Designing an antibody against an Oceanotoga CxxC motif-containing protein

The target is a CxxC motif-containing protein from Oceanotoga, or possibly one domain of it: MVKLTCIVCPNSCELNIEKEKNEYIITGNKCKRGYYFALNELKDPRRTICTTIKTIFKDKPRLSVKTNSEVPKNKIFEIMQNINKFILKEKIEPGSIVLKNVCNTGVDIITTDEIE

The starting antibody Fv, with heavy (H:) and light (L:) chains each numbered sequentially, is: VH: EVQLVESGGNLVQPGGSLRLSCEVSGFDLSRKRMSWVRQAPGQGLEWLSIIRARGTTYYAESVKDRFTISRPDSKNTLYLQMNSLRAEDTGTYFCARGDKVVSWEFTVWGQGTTVTVSS VL: DIQMTQSPSSLSASVGDRVTITCQASQDSLNQLNWYQQKPGKAPKLLIYGAQNLETGVSSKFSGSGSGTHFTLTISSLQPEDIATYYCQQSLDIITSFGGGTKVEIK

Computed backbone of the complex, before any changes:
């Protein structure tokens, strides 16, 4: 049995999920949106990462970045390790891609701030 | 249609100077990252220089202080000024455009212009 | 600077063979690696960017793989039009660099 809190609406339903053979049994939902939320979290939970990267610029040693799409939740730690290895060595505009296809996710890391 | 056309390659003596041109069409040169890449006869590709959309320039150590990349305002032409030329500067010089990212993927290339440095 | 070592320097294969070319980076490139094809007398052409992404208009016979410091380009079925020199390029640093190239020929 897996327990989740539904985040789709203000009711915050506590969902119970059991797998019997090839079927998922979901209870505790008050609406169909809670049912589909539980299914999606079981199959492929995904998140956006917002963090910073290192730079060589003494007046701005860290620069804000994010993923340009959601990434698999189970890849977050690996993605953070890669981000922490990167050092920005050039002046840059917001929205610039600094790492493409991070950890083979097909997702890019983009800047949300600049260095002039 | 996007095109890059290099010109200005010539025979020049060691210690001499030469200016290469890359005429662009089909895009605004001032908004793109542009590079020069060279290839000695029978050899591999060597990146030389880049100019960013905001005008900041970077150079390979082999040509730093001898070569200058520029793109004057109101012209659709990228330049490479080459001073103090050496025999090892002999090769075909390409201009290339980086389109999408900070990374240096070159999606559009010219056909190249040939420079020979020989006494 | 990140040094790129490419192997083999040349290879000869039969039509229809699966061809694999390797590229080694001196440091983890974080998948910022591109592959180019250069046919004799022509400018290079981008095939693969970000280690495994196929450039628009490039045949799916080409594929990229690898991570960290070791990367490969694979040609699934070599044809006469694939005779070229292939280059890897690290694109992690602003001071970018190319591998030495792999010349591919048909037996």
């Amino acid at each position: 049995m897996v327990k989740l809190t539904c985040i789709v609406c203000p009711n915050s339903c506590e969902l119970n999920i059991e797998k019997e053979k090839n079927e998922y049994i979901i209870t505790g939902n008050k609406c169909k949106r809670g049912y589909y939320f539980a299914l999606n979290e079981l199959k492929d939970p995904r998140r956006t990462i917002c963090t910073t990267i290192k730079t060589i610029f003494k007046d701005k040693p860290r620069l804000s970045v994010k993923t340009n799409s959601e990434v698999p939740k189970n890849k977050i730690f690996e993605i953070m390790q890669n981000i922490n290895k990167f050092i920005l060595k050039e002046k840059i505009e917001p929205g610039s891609i600094v790492l493409k296809n991070v950890c083979n996710t097909g997702v890019d890391i983009i800047t949300t701030d600049e260095i002039e | 249609e996007v095109q890059l056309v290099e010109s200005g390659g010539n025979l020049v003596q060691p210690g001499g100077s030469l200016r290469l041109s890359c005429e662009v069409s089909g895009f605004d040169l001032s908004r793109k990252r542009m590079s020069w890449v060279r290839q000695a006869p029978g050899q591999g590709l060597e990146w030389l220089s880049i100019i960013r959309a905001r005008g900041t320039t970077y150079y390979a150590e082999s040509v730093k202080d001898r070569f200058t990349i520029s793109r004057p305002d109101s012209k659709n032409t990228l330049y490479l000024q080459m001073n103090s030329l050496r025999a090892e500067d002999t090769g075909t010089y390409f201009c290339a455009r980086g389109d999408k990212v900070v990374s240096w993927e070159f999606t559009v290339w010219g056909q190249g212009t040939t420079v020979t440095v020989s006494s | 600077d990140i040094q790129m070592t490419q192997s083999p320097s040349s290879l000869s294969a039969s039509v229809g063979d699966r061809v694999t070319i390797t590229c080694q980076a001196s440091q983890d490139s974080l998948n910022q690696l591109n592959w180019y094809q250069q046919k004799p007398g022509k400018a290079p052409k981008l095939l693969i960017y970000g280690a495994q992404n196929l450039e628009t208009g490039v045949s799916s016979k080409f594929s990229g793989s690898g991570s960290g410091t070791h990367f490969t380009l694979t040609i699934s079925s070599l044809q006469p039009e694939d005779i070229a020199t292939y280059y890897c390029q690290q694109s992690l640093d602003i001071i970018t660099s190319f591998g030495g190239g792999t010349k591919v020929e048909i037996k």

Every structure and binding outcome here comes from prediction, and none has been measured.

Is L:N53M good or bad for predicted binding? Good, by a large margin. L:Asn53, in CDR-L2, only grazes the target's Asn101, whereas methionine settles against it. The longer, flexible side chain probably fills space that asparagine leaves open. This variant becomes the working design.

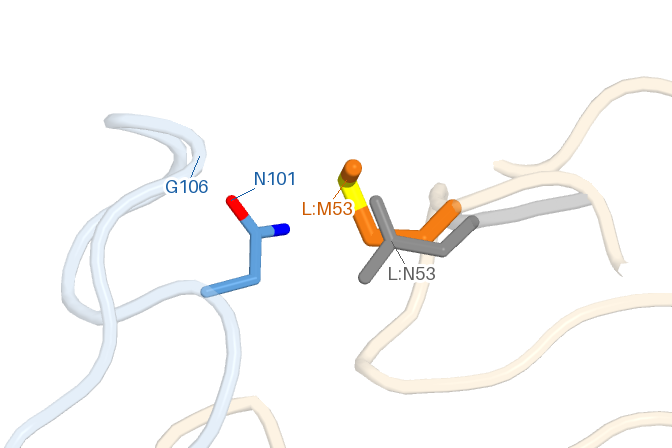
L:N53M near target Asn101 and Gly106, with the old side chain in gray, the new one in orange and the target's residues in blue. Each close-up shows one of several predicted models, with close polar atoms joined by dashes; the discussion ignores those that don't recur across predictions.

Is H:R54K likely to harm binding? No, it is predicted to be neutral. H:Arg54, in CDR-H2, lies against the target's Glu93 and forms a salt bridge with it. Lysine keeps the contact but loses the bridge, which suggests that this charge pairing adds little. The working design keeps its arginine.

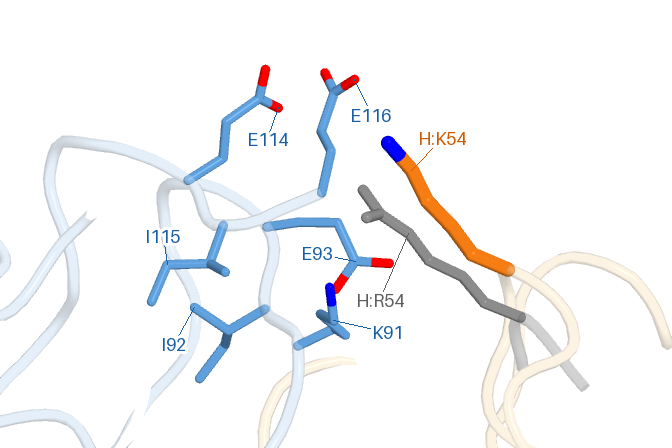
H:R54K with target residues including Lys91, Ile92 and Glu93.

If the L:G50Y variant were built, would it beat the working design? Probably not, as it is predicted to fall far short. L:Gly50, in CDR-L2, hydrogen-bonds through its backbone to the target's Asn101. The tyrosine variant cannot be placed reliably on the target, so its contacts are unknown. Such a close backbone approach plausibly leaves no room for a ring, and glycine stays.

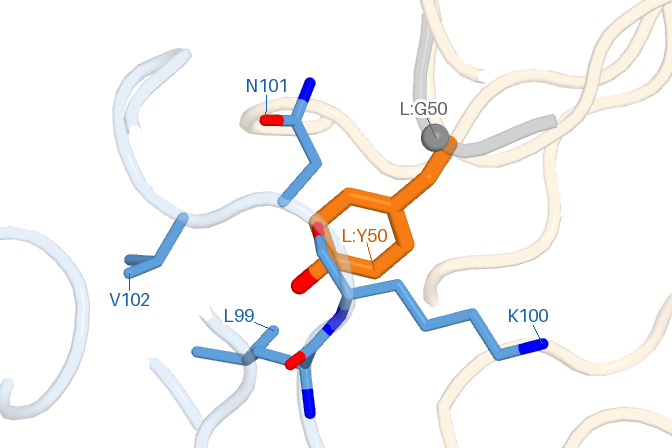
L:G50Y laid onto the earlier design's pose, near target Leu99, Lys100, Asn101 and Val102.

Will H:V101P and L:L30I together let the binder engage the target more strongly? No, the prediction is plainly weaker binding. In CDR-H3, H:Val101 rests on the target's Ile97, while proline meets Ser96 instead. In CDR-L1, isoleucine touches the same target residues as L:Leu30 does: Asn82, Lys85, Phe86 and Leu99. Proline may constrain its loop, or isoleucine's earlier branch may fit less snugly, but the effects cannot be separated. Neither replacement is kept.

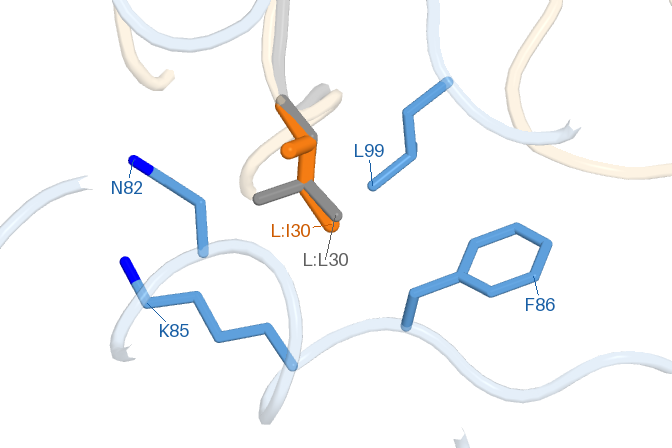
L:L30I among target Asn82, Lys85, Phe86 and Leu99.

Does the L:L92A variant retain less affinity than the working design? Yes, it is predicted to retain far less. L:Leu92, in CDR-L3, makes a hydrophobic contact with the target's Phe86, and with alanine no dependable binding arrangement emerges. A methyl group is probably too short to cover the aromatic ring, so leucine remains.

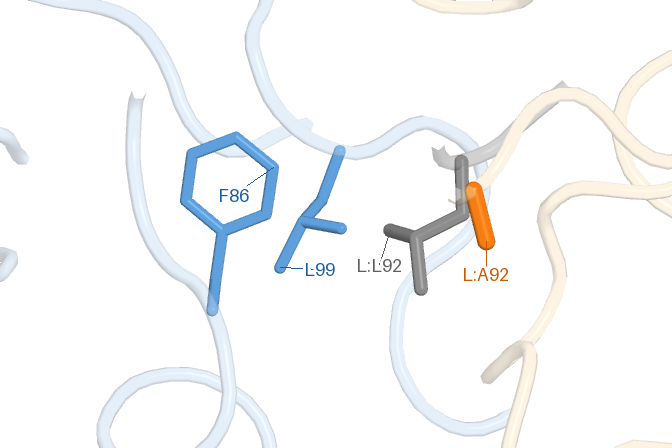
L:L92A laid onto the earlier design's pose, beside target Phe86 and Leu99.

Is the pairing of H:R52L and H:A53Q good or bad for binding? Good, with a plain predicted gain. In CDR-H2, H:Arg52 gives up its salt bridge to the target's Glu90, and leucine leans against that residue instead. Position H:53 has no lasting target contact as either alanine or glutamine. Elsewhere, H:Arg54 now meets the target's Lys91, and the backbone of framework residue L:Gly66 hydrogen-bonds to the target's Asn104.

Exposed salt bridges often contribute little because water competes for both charges, so trading one for a close nonpolar fit may pay off. Neither replacement can take the credit alone, however, and both enter the working design.

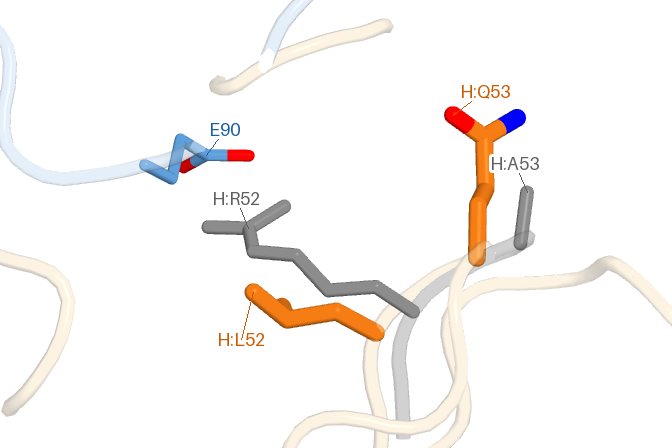
H:R52L and H:A53Q with target Glu90.

Is L:Q32Y likely to harm binding? Yes, the predicted harm is large. L:Gln32, in CDR-L1, nestles against the target's Leu99 and Lys100 and hydrogen-bonds to the backbone of Lys100. The tyrosine variant yields no trustworthy model of the complex. A slim, flexible amide seems to suit this spot better than a rigid ring, and glutamine stays.

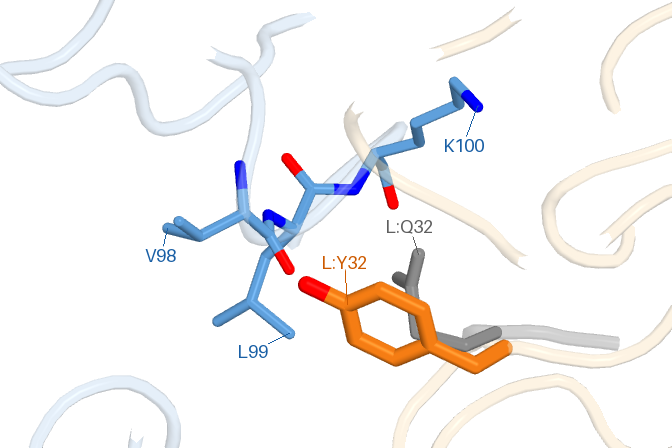
L:Q32Y laid onto the earlier design's pose, near target Val98, Leu99 and Lys100.

Would a variant carrying H:R31K, H:K100S and H:W104Y outdo the working design? Most likely yes, with a clear predicted improvement. Position H:31, in CDR-H1, has no persistent contact before or after. In CDR-H3, H:Lys100 lies against the target's own Lys100, and serine drops that contact. H:Trp104 merely brushes the target's Glu90, whereas tyrosine hydrogen-bonds to it. H:Val102 also gains hydrophobic contact with the target's Leu88 and Ile92.

Separating two positive charges could help, as could offering a hydroxyl to a carboxylate, though neither effect is isolated. All three replacements are carried forward.

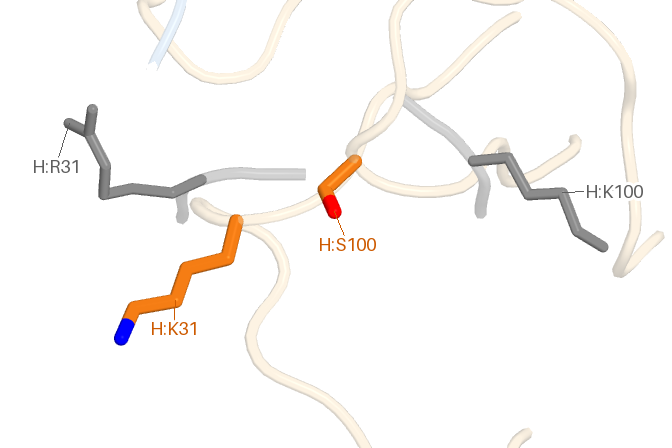
H:K100S and H:R31K, with the old binder laid onto the new pose and no target residue close enough to be drawn.

Will L:Q32Y let this updated working design engage the target more strongly? No, it is expected to bind far less strongly. Tyrosine abandons glutamine's contacts with the target's Leu99 and Lys100, meeting Phe86 and hydrogen-bonding to the backbone of Ile87 as the antibody moves on the target.

H:Asp99 gains a salt bridge to the target's Lys100, and H:Ser100 gains a hydrogen bond to the backbone of the target's Val98. But the salt bridges from H:Glu105 to target Lys100 and from L:Asp28 to target Lys85 disappear, as does the contact of H:Val102 with target Ile92. The new interactions apparently fail to make up for the old fit, and the replacement is dropped.

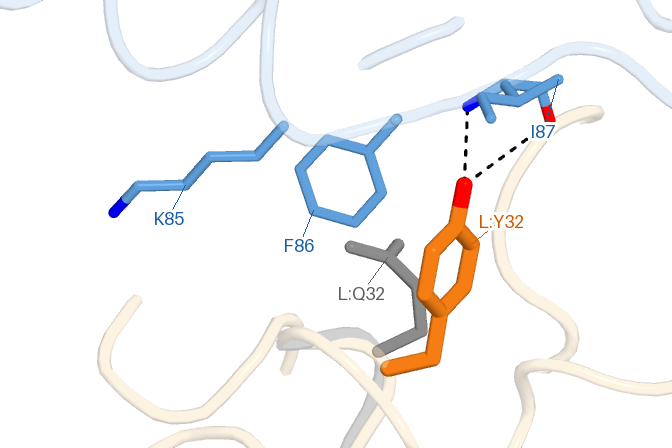
L:Q32Y near target Lys85, Phe86 and Ile87, with the old binder laid onto the new pose.

Does a variant with H:D99E and L:E55H hold less affinity than the working design? No, it is predicted to hold about the same. Neither H:99 in CDR-H3 nor L:55 in CDR-L2 touches the target consistently, before or after, which may explain the tolerance. H:Val102 loses contact with the target's Leu88 at no evident net cost. The working design is unchanged.

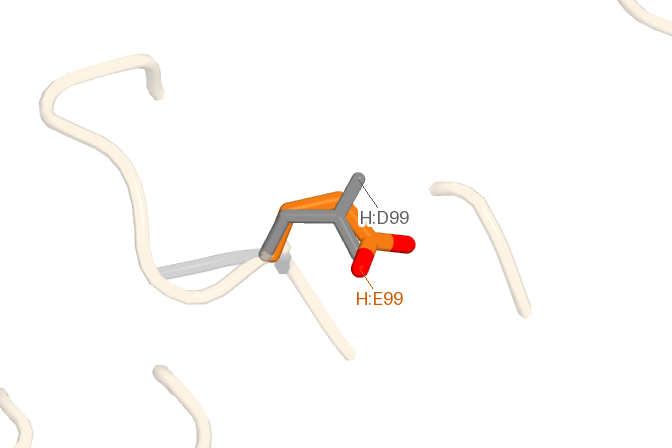
H:D99E, with no target residue close enough to be drawn.

Is L:L92Y good or bad for predicted binding? Bad, by a wide margin. Tyrosine still lies against the target's Phe86, as leucine does, so the contacts alone do not explain the drop. Taken with the alanine result, it suggests that this CDR-L3 position needs leucine's intermediate size and nonpolar shape. Leucine is retained.

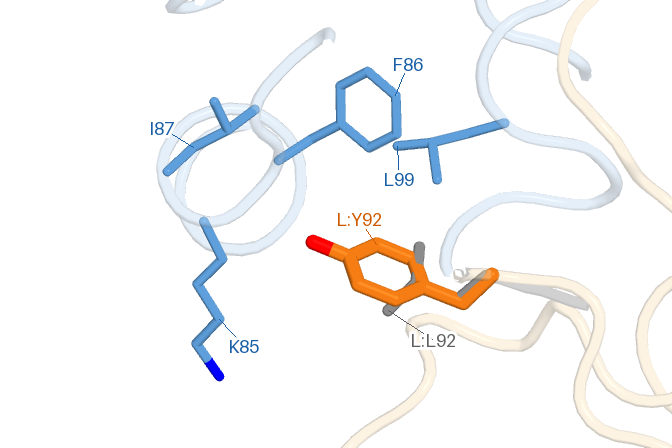
L:L92Y near target Lys85, Phe86, Ile87 and Leu99.

Are H:D99E and L:N31S together likely to harm binding? Yes, a plain loss is predicted. Position H:99 again makes no regular contact. L:Asn31, in CDR-L1, hydrogen-bonds to the target's Asn104 and to the backbone of Asn101, and the shorter serine keeps neither bond. Neighboring L:Gln32 also stops resting against the target's Lys100. Since H:D99E was tolerated in another pairing, serine is the likelier cause, although it is not tested alone. Both are set aside.

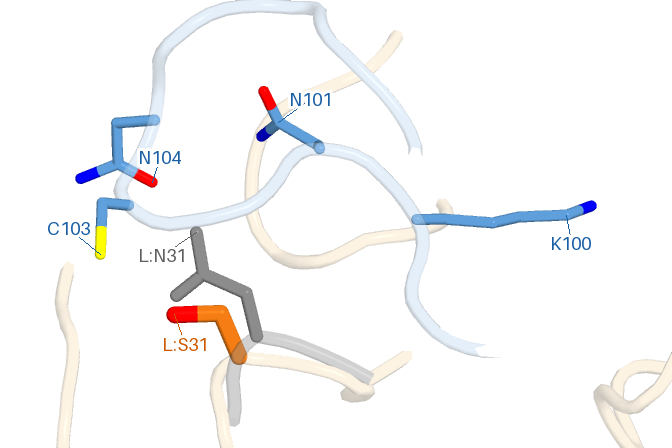
L:N31S near target Lys100, Asn101, Cys103 and Asn104.

If built, would a variant with H:D99E, L:S29V and L:Q32Y beat the working design? Probably not, since predicted binding is far weaker. Neither H:99 nor L:29, in CDR-L1, holds a target contact before or after. Here L:Tyr32 preserves the contact with the target's Leu99 and the hydrogen bond to its Lys100 backbone, but no longer lies snugly against Lys100.

H:Tyr58, L:Asp93 and L:Ile94 gain interactions with the target's Lys89. Meanwhile H:Val102 loses the target's Leu88 and Ile92, and L:Leu30 loses its Phe86. The lost hydrophobic contacts may outweigh the gains, and the earlier results make tyrosine the main suspect even with its hydrogen bond intact. None of the three is adopted.

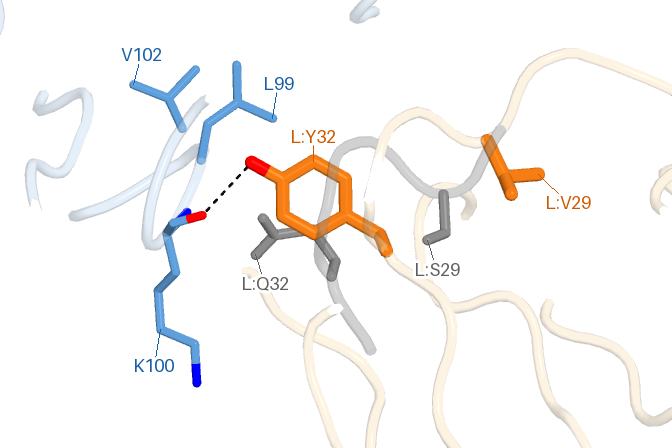
L:Q32Y and L:S29V with target Leu99, Lys100 and Val102.

Will H:V101W and L:Q32W let the binder engage the target more strongly? No, much less strongly, according to the prediction. In the working design H:Val101 has no stable target contact, while L:Gln32 has its close fit to the target's Leu99 and Lys100. With both tryptophans, the position of the antibody on the target is too uncertain to read. Either could be responsible, though trouble with a ring at L:32 would match the tyrosine results. Neither is kept.

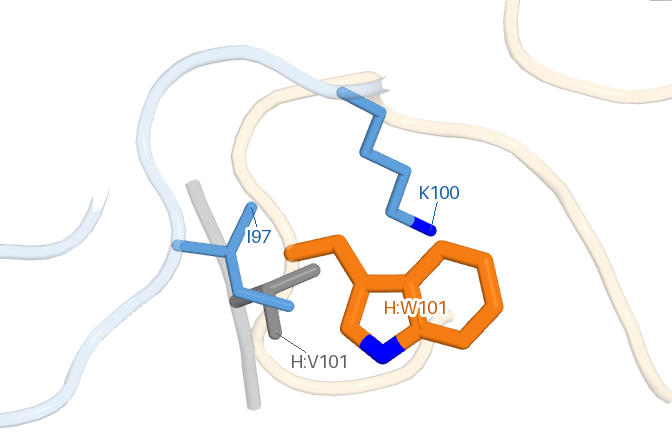
H:V101W laid onto the earlier design's pose, near target Ile97 and Lys100.

The best design overall carries L:N53M, H:R31K, H:R52L, H:A53Q, H:K100S and H:W104Y. It is predicted to bind far better than the starting antibody, with a confidently modelled interface.

Its sequence is: VH: EVQLVESGGNLVQPGGSLRLSCEVSGFDLSKKRMSWVRQAPGQGLEWLSIILQRGTTYYAESVKDRFTISRPDSKNTLYLQMNSLRAEDTGTYFCARGDSVVSYEFTVWGQGTTVTVSS VL: DIQMTQSPSSLSASVGDRVTITCQASQDSLNQLNWYQQKPGKAPKLLIYGAQMLETGVSSKFSGSGSGTHFTLTISSLQPEDIATYYCQQSLDIITSFGGGTKVEIK

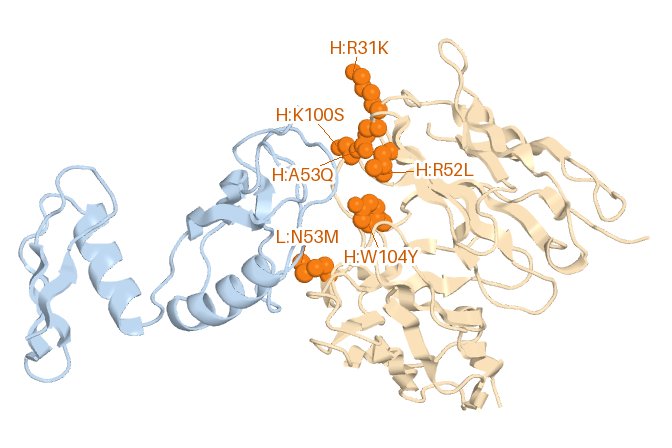
The whole final complex, with the target in pale blue, the binder in pale orange and the side chains that differ from the start as orange spheres.

What does this target want from a binder? Along its loop from Leu99 to Gly106, the predictions favor slim side chains and close hydrogen bonding. That means amides at L:Asn31 and L:Gln32, no side chain at L:Gly50, and flexible L:Met53 lying against target Asn101 and Gly106. L:Gln52 and the L:Gly66 backbone add hydrogen bonds to target Asn104.

On the hydrophobic surfaces, the predictions favor medium-sized aliphatic residues: L:Leu30 and L:Leu92 against target Phe86, and H:Val102 against target Leu88, Ile92 and Val98. Target Glu90 is met by nonpolar H:Leu52, the hydroxyl of H:Tyr104 and the positive charge of H:Arg33, while acidic L:Asp28 and H:Glu105 pair with target Lys85 and Lys100. Not every salt bridge looks essential, since those to target Glu93 and from H:52 can go without a predicted net loss.

The predictions argue against aromatic rings at L:32, L:50 and L:92, against shrinking L:Leu92 and, less certainly, against shortening L:Asn31.